The starting design is a 121-residue nanobody set against a NIF system FeS cluster assembly NifU N-terminal domain-containing protein, lying across its strands and neighboring helices. Nothing here has been made or assayed: all structures and binding outcomes are computed predictions.

Target sequence: MNDFAKLFEFEDLGQVLVMLDRGDDGPEVRLYFKPDGLGVCSVACSNFPGDEDEQWDHAEKGFATVDSQGVHSIVAKAMKVVPASLG

Starting design: QVQLVESGGGLVQAGDSLRLSCAASGLTVSLNTMGWFRQAPGREREFVASIAWFGSTYYGTDSVKGRFAISRDNAKNTMYLQMNSLKPEDTAVYYCAAKTPSTRPSGYNYWGQGTQVTVSS

In silico complex, binder last:
């Protein structure tokens, strides 16, 4: 799984995992993070257009661009957002 | 509640430009797959463009890729579609859409009401 997973560790946010994995509609680049005492939560996810070969090319190139600064920014923003589904 | 509201459509002439906006509430544009689709009368809905959470952009056809540009403004929680060199075949209702990380079924699960773009020759 080394070519399909990136693990990031932040002093302020903890551990964040970004995975390139096969979903129901083709490849996905998904961000997971484990908030305080809970199981792993999916925070962000993207899939890709085109036929299967194009989708995988997009996913691999996109996954390659994921770095620690971008991941930190996304998780920090996600921790400030109240889930819309909670009434 | 999630709401996606398109604006910026209208009647223009071939060769003109338009900028469509999709204002989101109840979800964060930068955390989701955001996309533009279009549907002309009697045709199936067609993928136009999308933007991934990590910022990469994707386009449905080569003719759209050279003329249209998707972008977002995370501070305003808004997605855009810049449409240049418009042609009569671009005439359609344009929809913004979102796919959230936890969705079942697969695919885009939130849709706007659409904005009409009409390009006359």
């Amino acid at each position: 799984m080394n070519d399909f997973a990136k693990l990031f560790e932040f002093e302020d946010l903890g551990q964040v995992l970004v995975m390139l994995d096969r979903g129901d509609d083709g490849p996905e680049v998904r961000l997971y993070f484990k908030p305080d005492g809970l199981g792993v939560c999916s925070v962000a996810c993207s899939n890709f257009p085109g036929d299967e070969d194009e989708q995988w090319d997009h996913a691999e190139k996109g996954f390659a661009t994921v770095d620690s600064q971008g991941v930190h920014s996304i998780v920090a923003k996600a921790m400030k957002v109240v889930p819309a589904s909670l009434g | 509640q999630v709401q996606l509201v398109e604006s910026g459509g209208g009647l223009v002439q071939a060769g003109d430009s338009l900028r469509l906006s999709c204002a989101a509430s109840g979800l964060t544009v930068s955390l989701n797959t955001m996309g533009w689709f279009r549907q002309a009368p009697g045709r199936e809905r067609e993928f136009v463009a999308s933007i991934a959470w990590f910022g990469s952009t994707y386009y449905g056809t080569d003719s759209v890729k050279g003329r249209f540009a998707i972008s977002r403004d995370n501070a305003k929680n808004t997605m855009y579609l810049q449409m240049n060199s418009l042609k009569p075949e671009d005439t359609a209702v344009y929809y913004c859409a979102a796919k959230t990380p936890s969705t079942r079924p697969s695919g885009y699960n939130y849709w706007g009401q659409g904005t009409q773009v009409t390009v006359s020759s």

Numbering is sequential along each chain, not an antibody scheme. In the binder's CDR1, Ser30 and Leu31 meet the target helix carrying Lys77. In CDR2, Trp53, Phe54 and Tyr58 cover a largely hydrophobic surface including target Val29 and Phe48. CDR3 crosses the target's Ser42–Ala44 strand and reaches its Asp24 and Asp25. Each trial mutates the working design, the best binder so far.

Q: How do T33I, F54L and P101I fare?

A: They rank far lower, with no reliable pose. Binder Phe54 had rested against target Val29, Phe48, Gly62 and Val66, and leucine may fill that space poorly. The isoleucines also add bulk beside the target's strand, so the cause is uncertain.

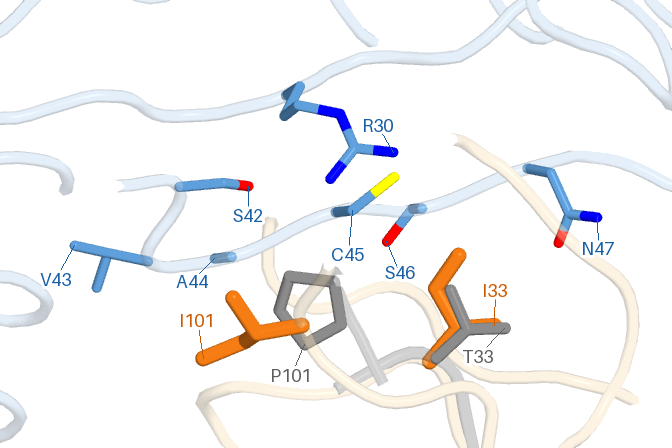
P101I and T33I near target Arg30 and Ser42–Asn47, with old side chains gray, new ones orange and target residues blue. The close-ups each come from a single predicted structure, whose polar contacts are dashed; the description keeps to bonds found in a majority of the models.

Q: What about F54W, P101Q and S106H?

A: This variant also ranks far lower and cannot be placed confidently. Tryptophan may overfill the binder's Phe54 site, glutamine brings a polar group against target Val43 and Ala44, and histidine replaces a hydrogen-bond partner of target Asp25.

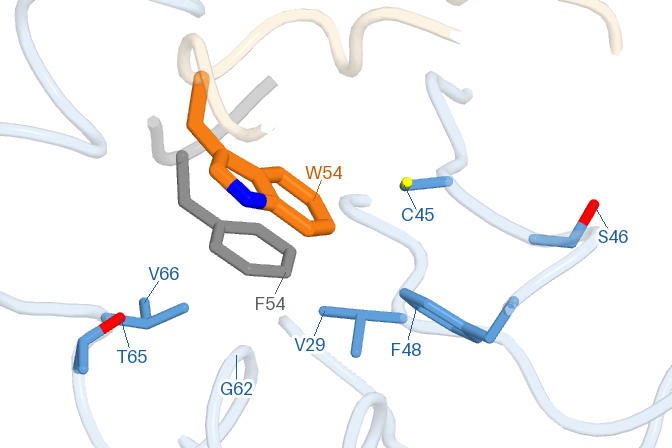
F54W with target Val29, Phe48, Gly62 and Val66.

Q: Where do T33S, K99F and P101H land?

A: They rank higher and become the working design. Binder His101 keeps the backbone hydrogen bond to target Arg30 and adds a bond to the target's Val43 backbone. Phe99 extends its packing from target Asn47 to Cys45, and Ser33 settles against target Ser46. Closer contact along this strand may explain the gain.

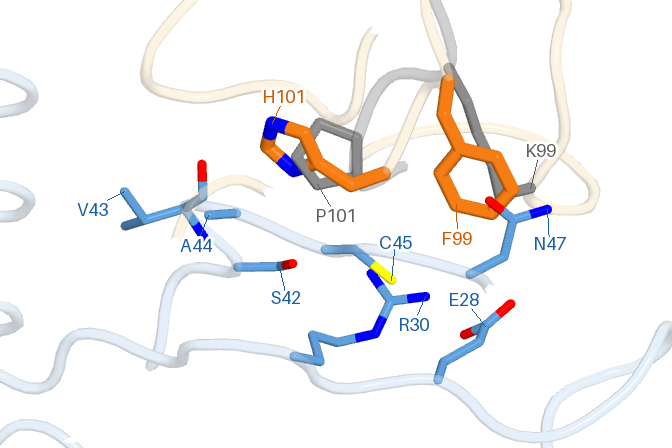
P101H and K99F with target Arg30, Val43, Cys45 and Asn47.

Q: What follows from G26F, A52Q and F54V?

A: The variant ranks far lower, without a dependable pose. Binder Gly26 and Ala52 had only grazed the target, so larger residues may not fit, while valine has much less reach than Phe54.

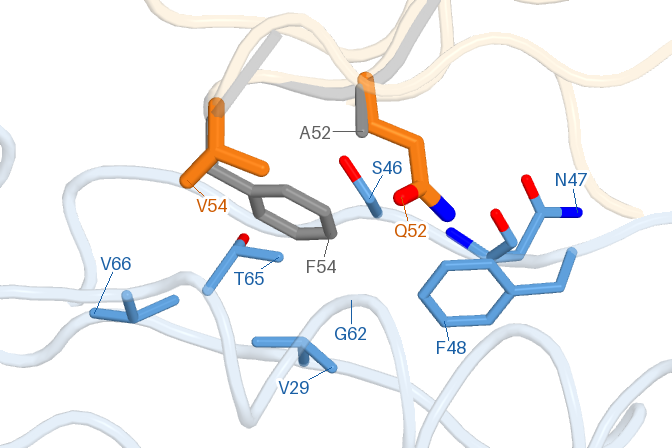
F54V and A52Q near target Val29, Ser46 and Phe48.

Q: How do G26N, S50H and Y58F compare?

A: They rank far lower, and no clear pose emerges. Binder Tyr58 had lain against target Phe48, Pro49 and His58. Losing its hydroxyl could matter, but so could putting histidine beside target Pro49 or replacing the flexible CDR1 glycine.

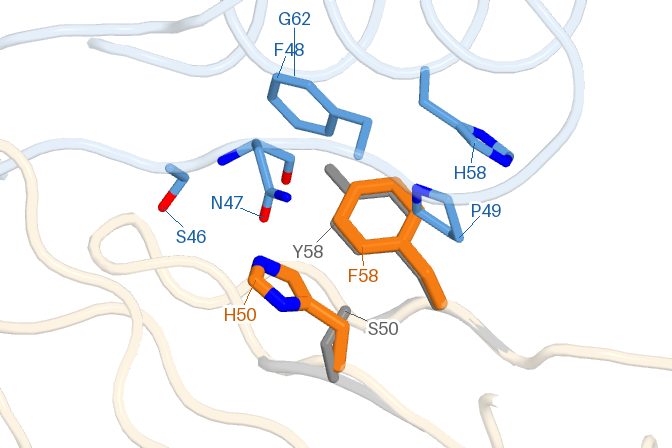
Y58F and S50H near target Phe48, Pro49 and His58.

Q: What do T28S, S30N and P105A do?

A: They rank about level, and the working design stays. All three positions had only light contact. Binder Asn30 brushes target Ile74 and Lys77 as serine did, while Ser28 and Ala105 make no lasting contact, suggesting little was at stake.

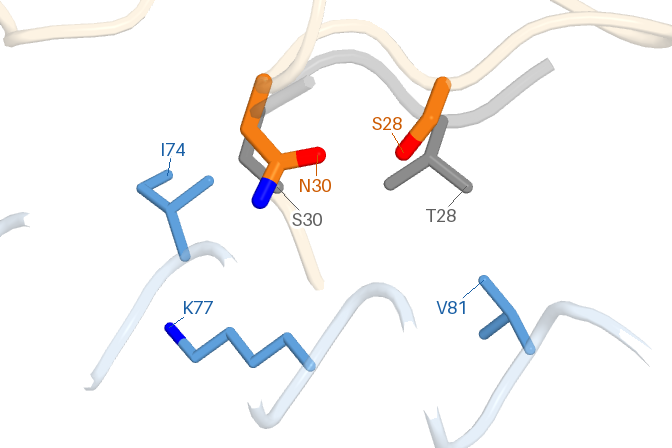
S30N and T28S near target Ile74, Lys77 and Val81.

Q: And S50N with F54I?

A: The pair ranks far lower, its placement unresolved. Isoleucine is hydrophobic but lacks the flat ring that binder Phe54 laid against target Phe48 and Gly62. Asparagine near target Pro49 may also contribute.

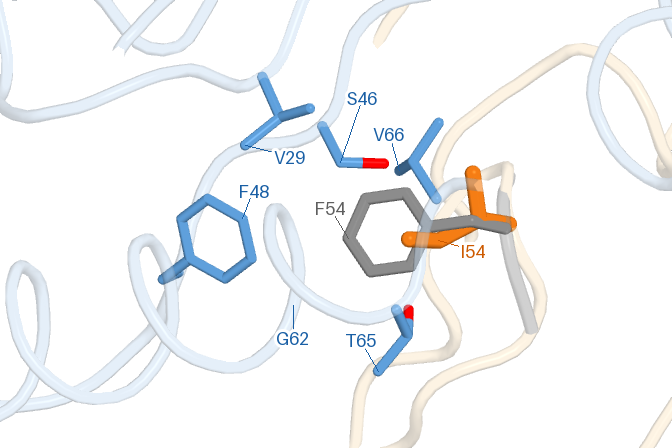
F54I with target Val29, Phe48, Gly62 and Val66.

Q: What comes of H101A and S102D?

A: The result ranks higher, and both mutations are carried forward. Binder Ala101 gives up histidine's bond to target Val43, but its backbone now bonds to both target Arg30 and Ser42. A small side chain may let CDR3 sit closer. Position 102 has no stable contact before or after, so contacts cannot explain any contribution from it.

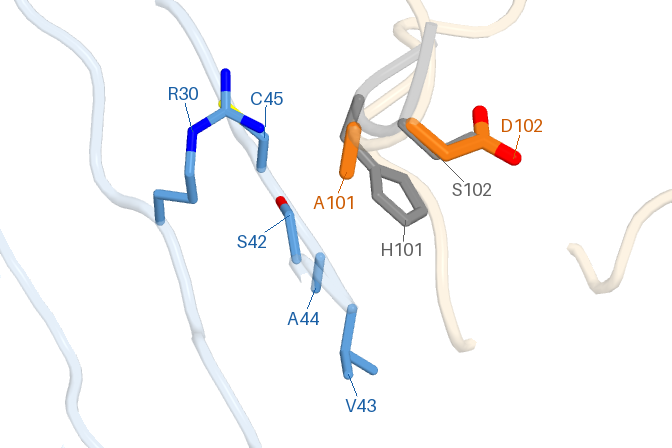
H101A and S102D with target Arg30 and Ser42–Cys45.

Q: How do S33T, S56V and F99K turn out?

A: This combination ranks higher and becomes the working design. Binder Lys99, restored, forms a salt bridge with target Glu28 that phenylalanine cannot, while still packing along target Cys45–Asn47. Val56 packs against target Thr65, which serine only skimmed. Thr33, also restored, keeps serine's hydrogen bonds to target Ser46 and the Cys45 backbone. The charge pair and added packing plausibly help, although binder Ala101 loses its bond to target Ser42.

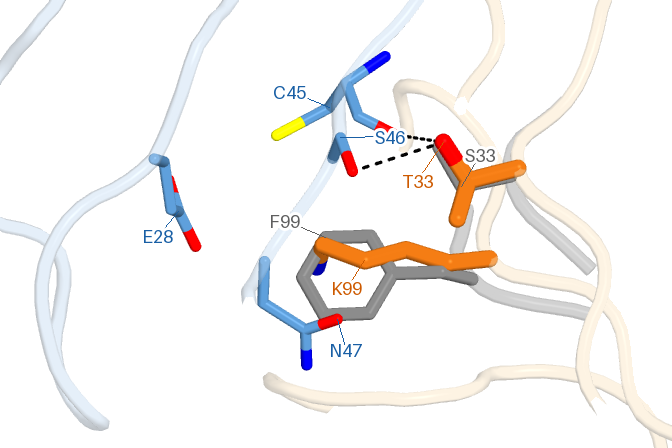
F99K and S33T with target Glu28, Cys45, Ser46 and Asn47.

Q: What happens with S30G, V56A and A101M?

A: They rank far lower. Binder Gly30 loses the hydrogen bond to target Lys77, and Ala56 loses hold of target Thr65. Met101 reaches target Phe33, Cys41 and Ala78, but the pose shifts, and the bond to target Arg30 disappears along with binder Thr33's earlier bonds. The new packing apparently cannot repay those losses.

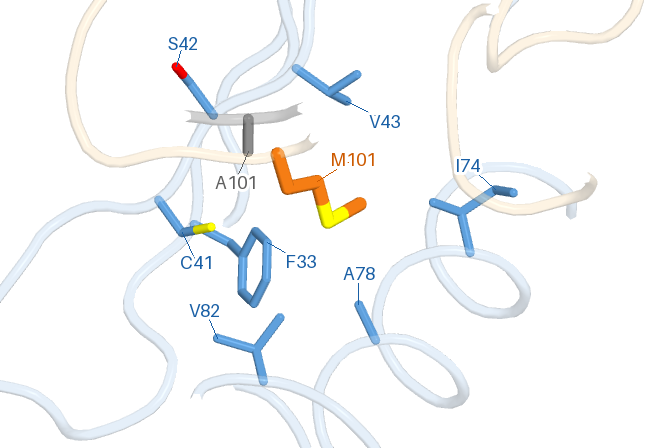
A101M with target Phe33, Cys41, Val43 and Ala78.

Q: What is the effect of F54Y and G107F?

A: The design ranks far lower and has no trustworthy pose. Tyrosine adds a hydroxyl to the binder's mostly nonpolar Phe54 site, and phenylalanine replaces a CDR3 glycine close to target Asp25 and Asn47. Either could be disruptive.

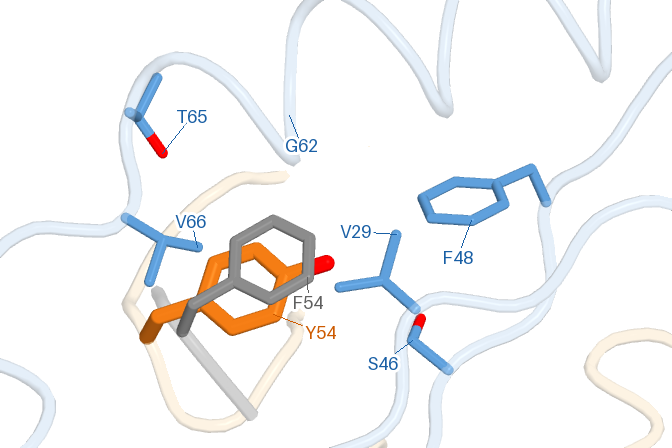
F54Y with target Val29, Phe48, Gly62 and Val66.

Q: Where do S106T and Y108M rank?

A: Far lower, with no settled pose. Threonine keeps the hydroxyl with which binder Ser106 bonded to target Asp25, and Tyr108 had scarcely met target Asn47. The contacts do not explain so large a drop.

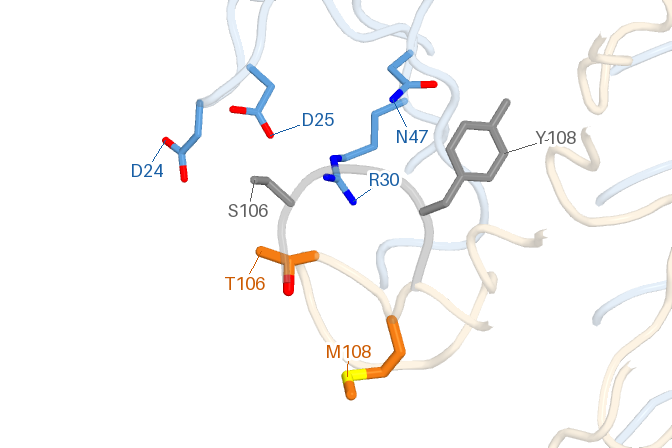
S106T and Y108M near target Asp25 and Asn47.

Q: How do V56T and A101P perform?

A: They rank far lower. The more polar binder Thr56 only grazes target Thr65. Pro101 still packs on target Val43 and Ala44 but loses Ser42 and the bond to Arg30, and binder Ser30 releases target Lys77. Proline made that Arg30 bond in the starting design, so its effect seems to depend on context.

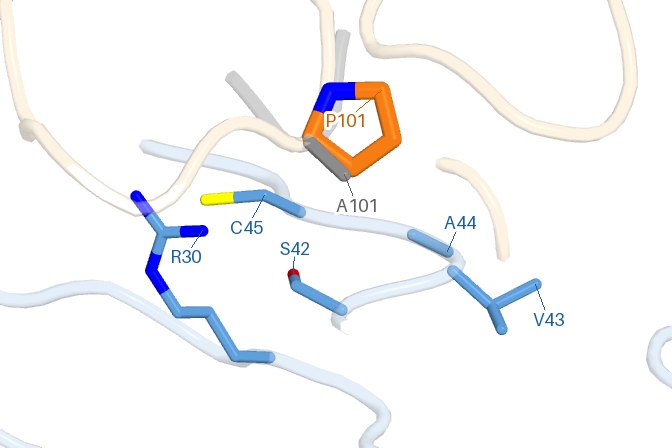
A101P with target Arg30 and Ser42–Cys45.

Q: What about A101P with D102G and T103S?

A: These rank far lower, yielding no credible pose. Binder Asp102 and Thr103 had lightly touched target Arg30, to which Ala101 was bonded. Changing three consecutive residues may reshape this part of CDR3.

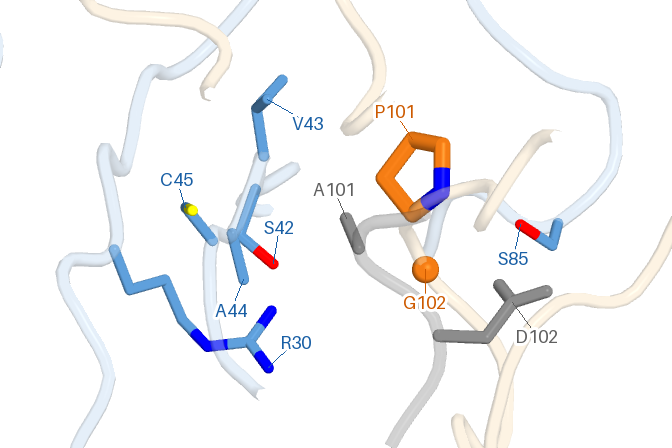
A101P and D102G near target Arg30 and Ser42–Cys45.

Q: What results from F54R and Y58M?

A: The variant ranks far lower and cannot be reliably positioned. The binder loses both rings that flanked target Phe48, and arginine's charge probably suits target Val29 and Val66 poorly.

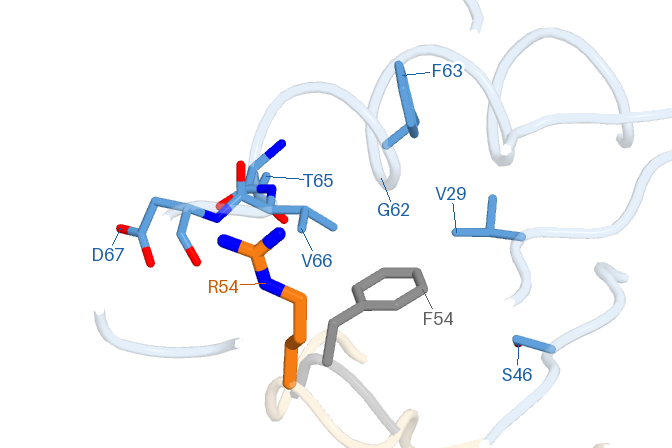
F54R with target Val29, Gly62, Phe63 and Val66.

Q: How do T33Y, Y58F and A101L fare?

A: Together they rank far lower, with the pose in doubt. Tyrosine probably cannot reproduce binder Thr33's short-range bonds to target Cys45 and Ser46, and leucine may crowd the same strand. Y58F is again confounded by its companions.

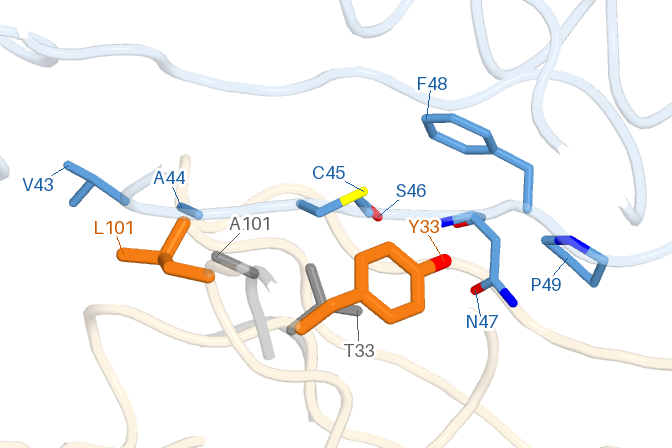
A101L and T33Y along target Val43–Pro49.

Q: And F54K with Y58H?

A: This pair ranks far lower, with no convincing placement. Lysine brings charge to binder Phe54's hydrophobic site, and histidine offers target Phe48 and Pro49 a smaller, more polar ring. Both plausibly weaken packing.

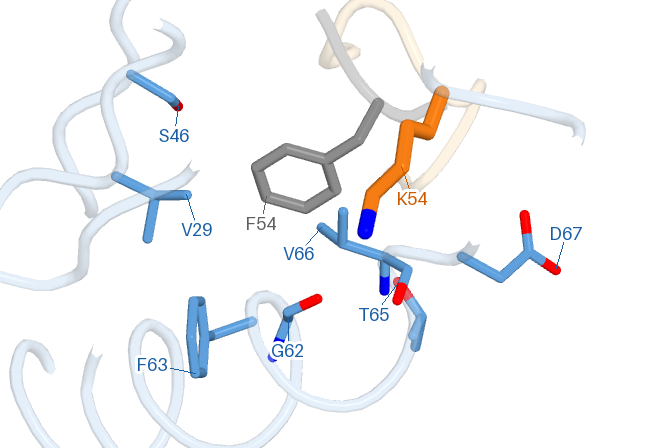
F54K with target Val29, Gly62, Phe63 and Val66.

Q: What do S30D, T100V and S106Y bring?

A: They rank far lower. Binder Asp30 turns a hydrogen bond with target Lys77 into a salt bridge, while Val100 loses a faint contact with target Cys45. Tyr106 trades its bond to target Asp25 for one to the Phe48 backbone and spreads over target Glu28 and Asn47. Binder Lys99 loses its salt bridge to that glutamate and part of its packing, perhaps displaced by the ring.

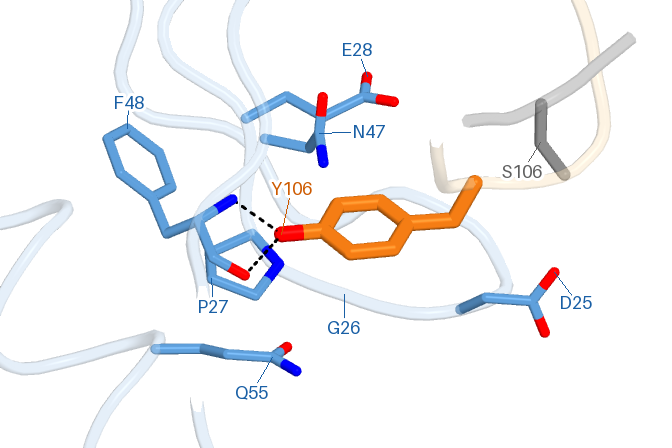
S106Y with target Asp25, Glu28, Asn47 and Phe48.

The best design overall comes from the S33T, S56V and F99K trial. It differs from the start by S56V, P101A and S102D, ranks far higher, and has a confidently predicted interface.

Final design: QVQLVESGGGLVQAGDSLRLSCAASGLTVSLNTMGWFRQAPGREREFVASIAWFGVTYYGTDSVKGRFAISRDNAKNTMYLQMNSLKPEDTAVYYCAAKTADTRPSGYNYWGQGTQVTVSS

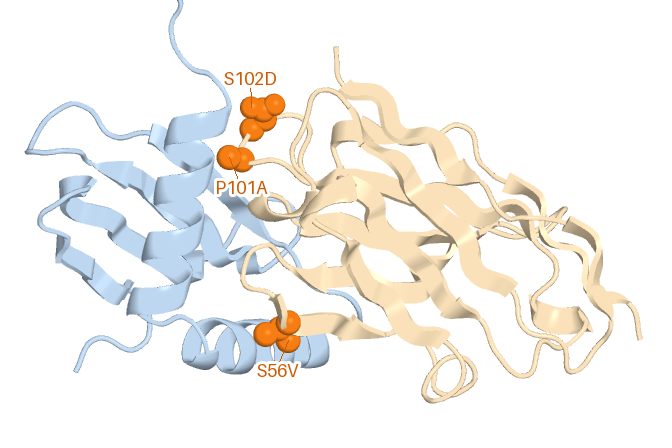
The final complex, target pale blue and binder pale orange, with side chains that differ from the start as orange spheres.

The predictions favor a hydrophobic CDR2 core: binder Trp53 against target Val18, Val29 and Leu31, Phe54 beside target Phe48 and Val66, and Tyr58 over target Pro49. Every variant replacing Phe54 or Tyr58 ranks far lower, though always with other mutations present. Nonpolar binder Val56 on target Thr65 and Leu31 on target Ile74 and Ala78 extend the packing.

Around this core, the favored design places small hydroxyl side chains at binder positions 30, 33 and 106, facing target Lys77, Ser46 and Asp25 respectively, and a positive Lys99 facing target Glu28. At binder position 101 it has alanine, bonded through its backbone to target Arg30, although histidine is also accommodated.

The predictions argue against charge or altered shape at binder position 54, large aliphatic residues at 101, and bulky additions whose new contacts come at the cost of existing hydrogen bonds and salt bridges.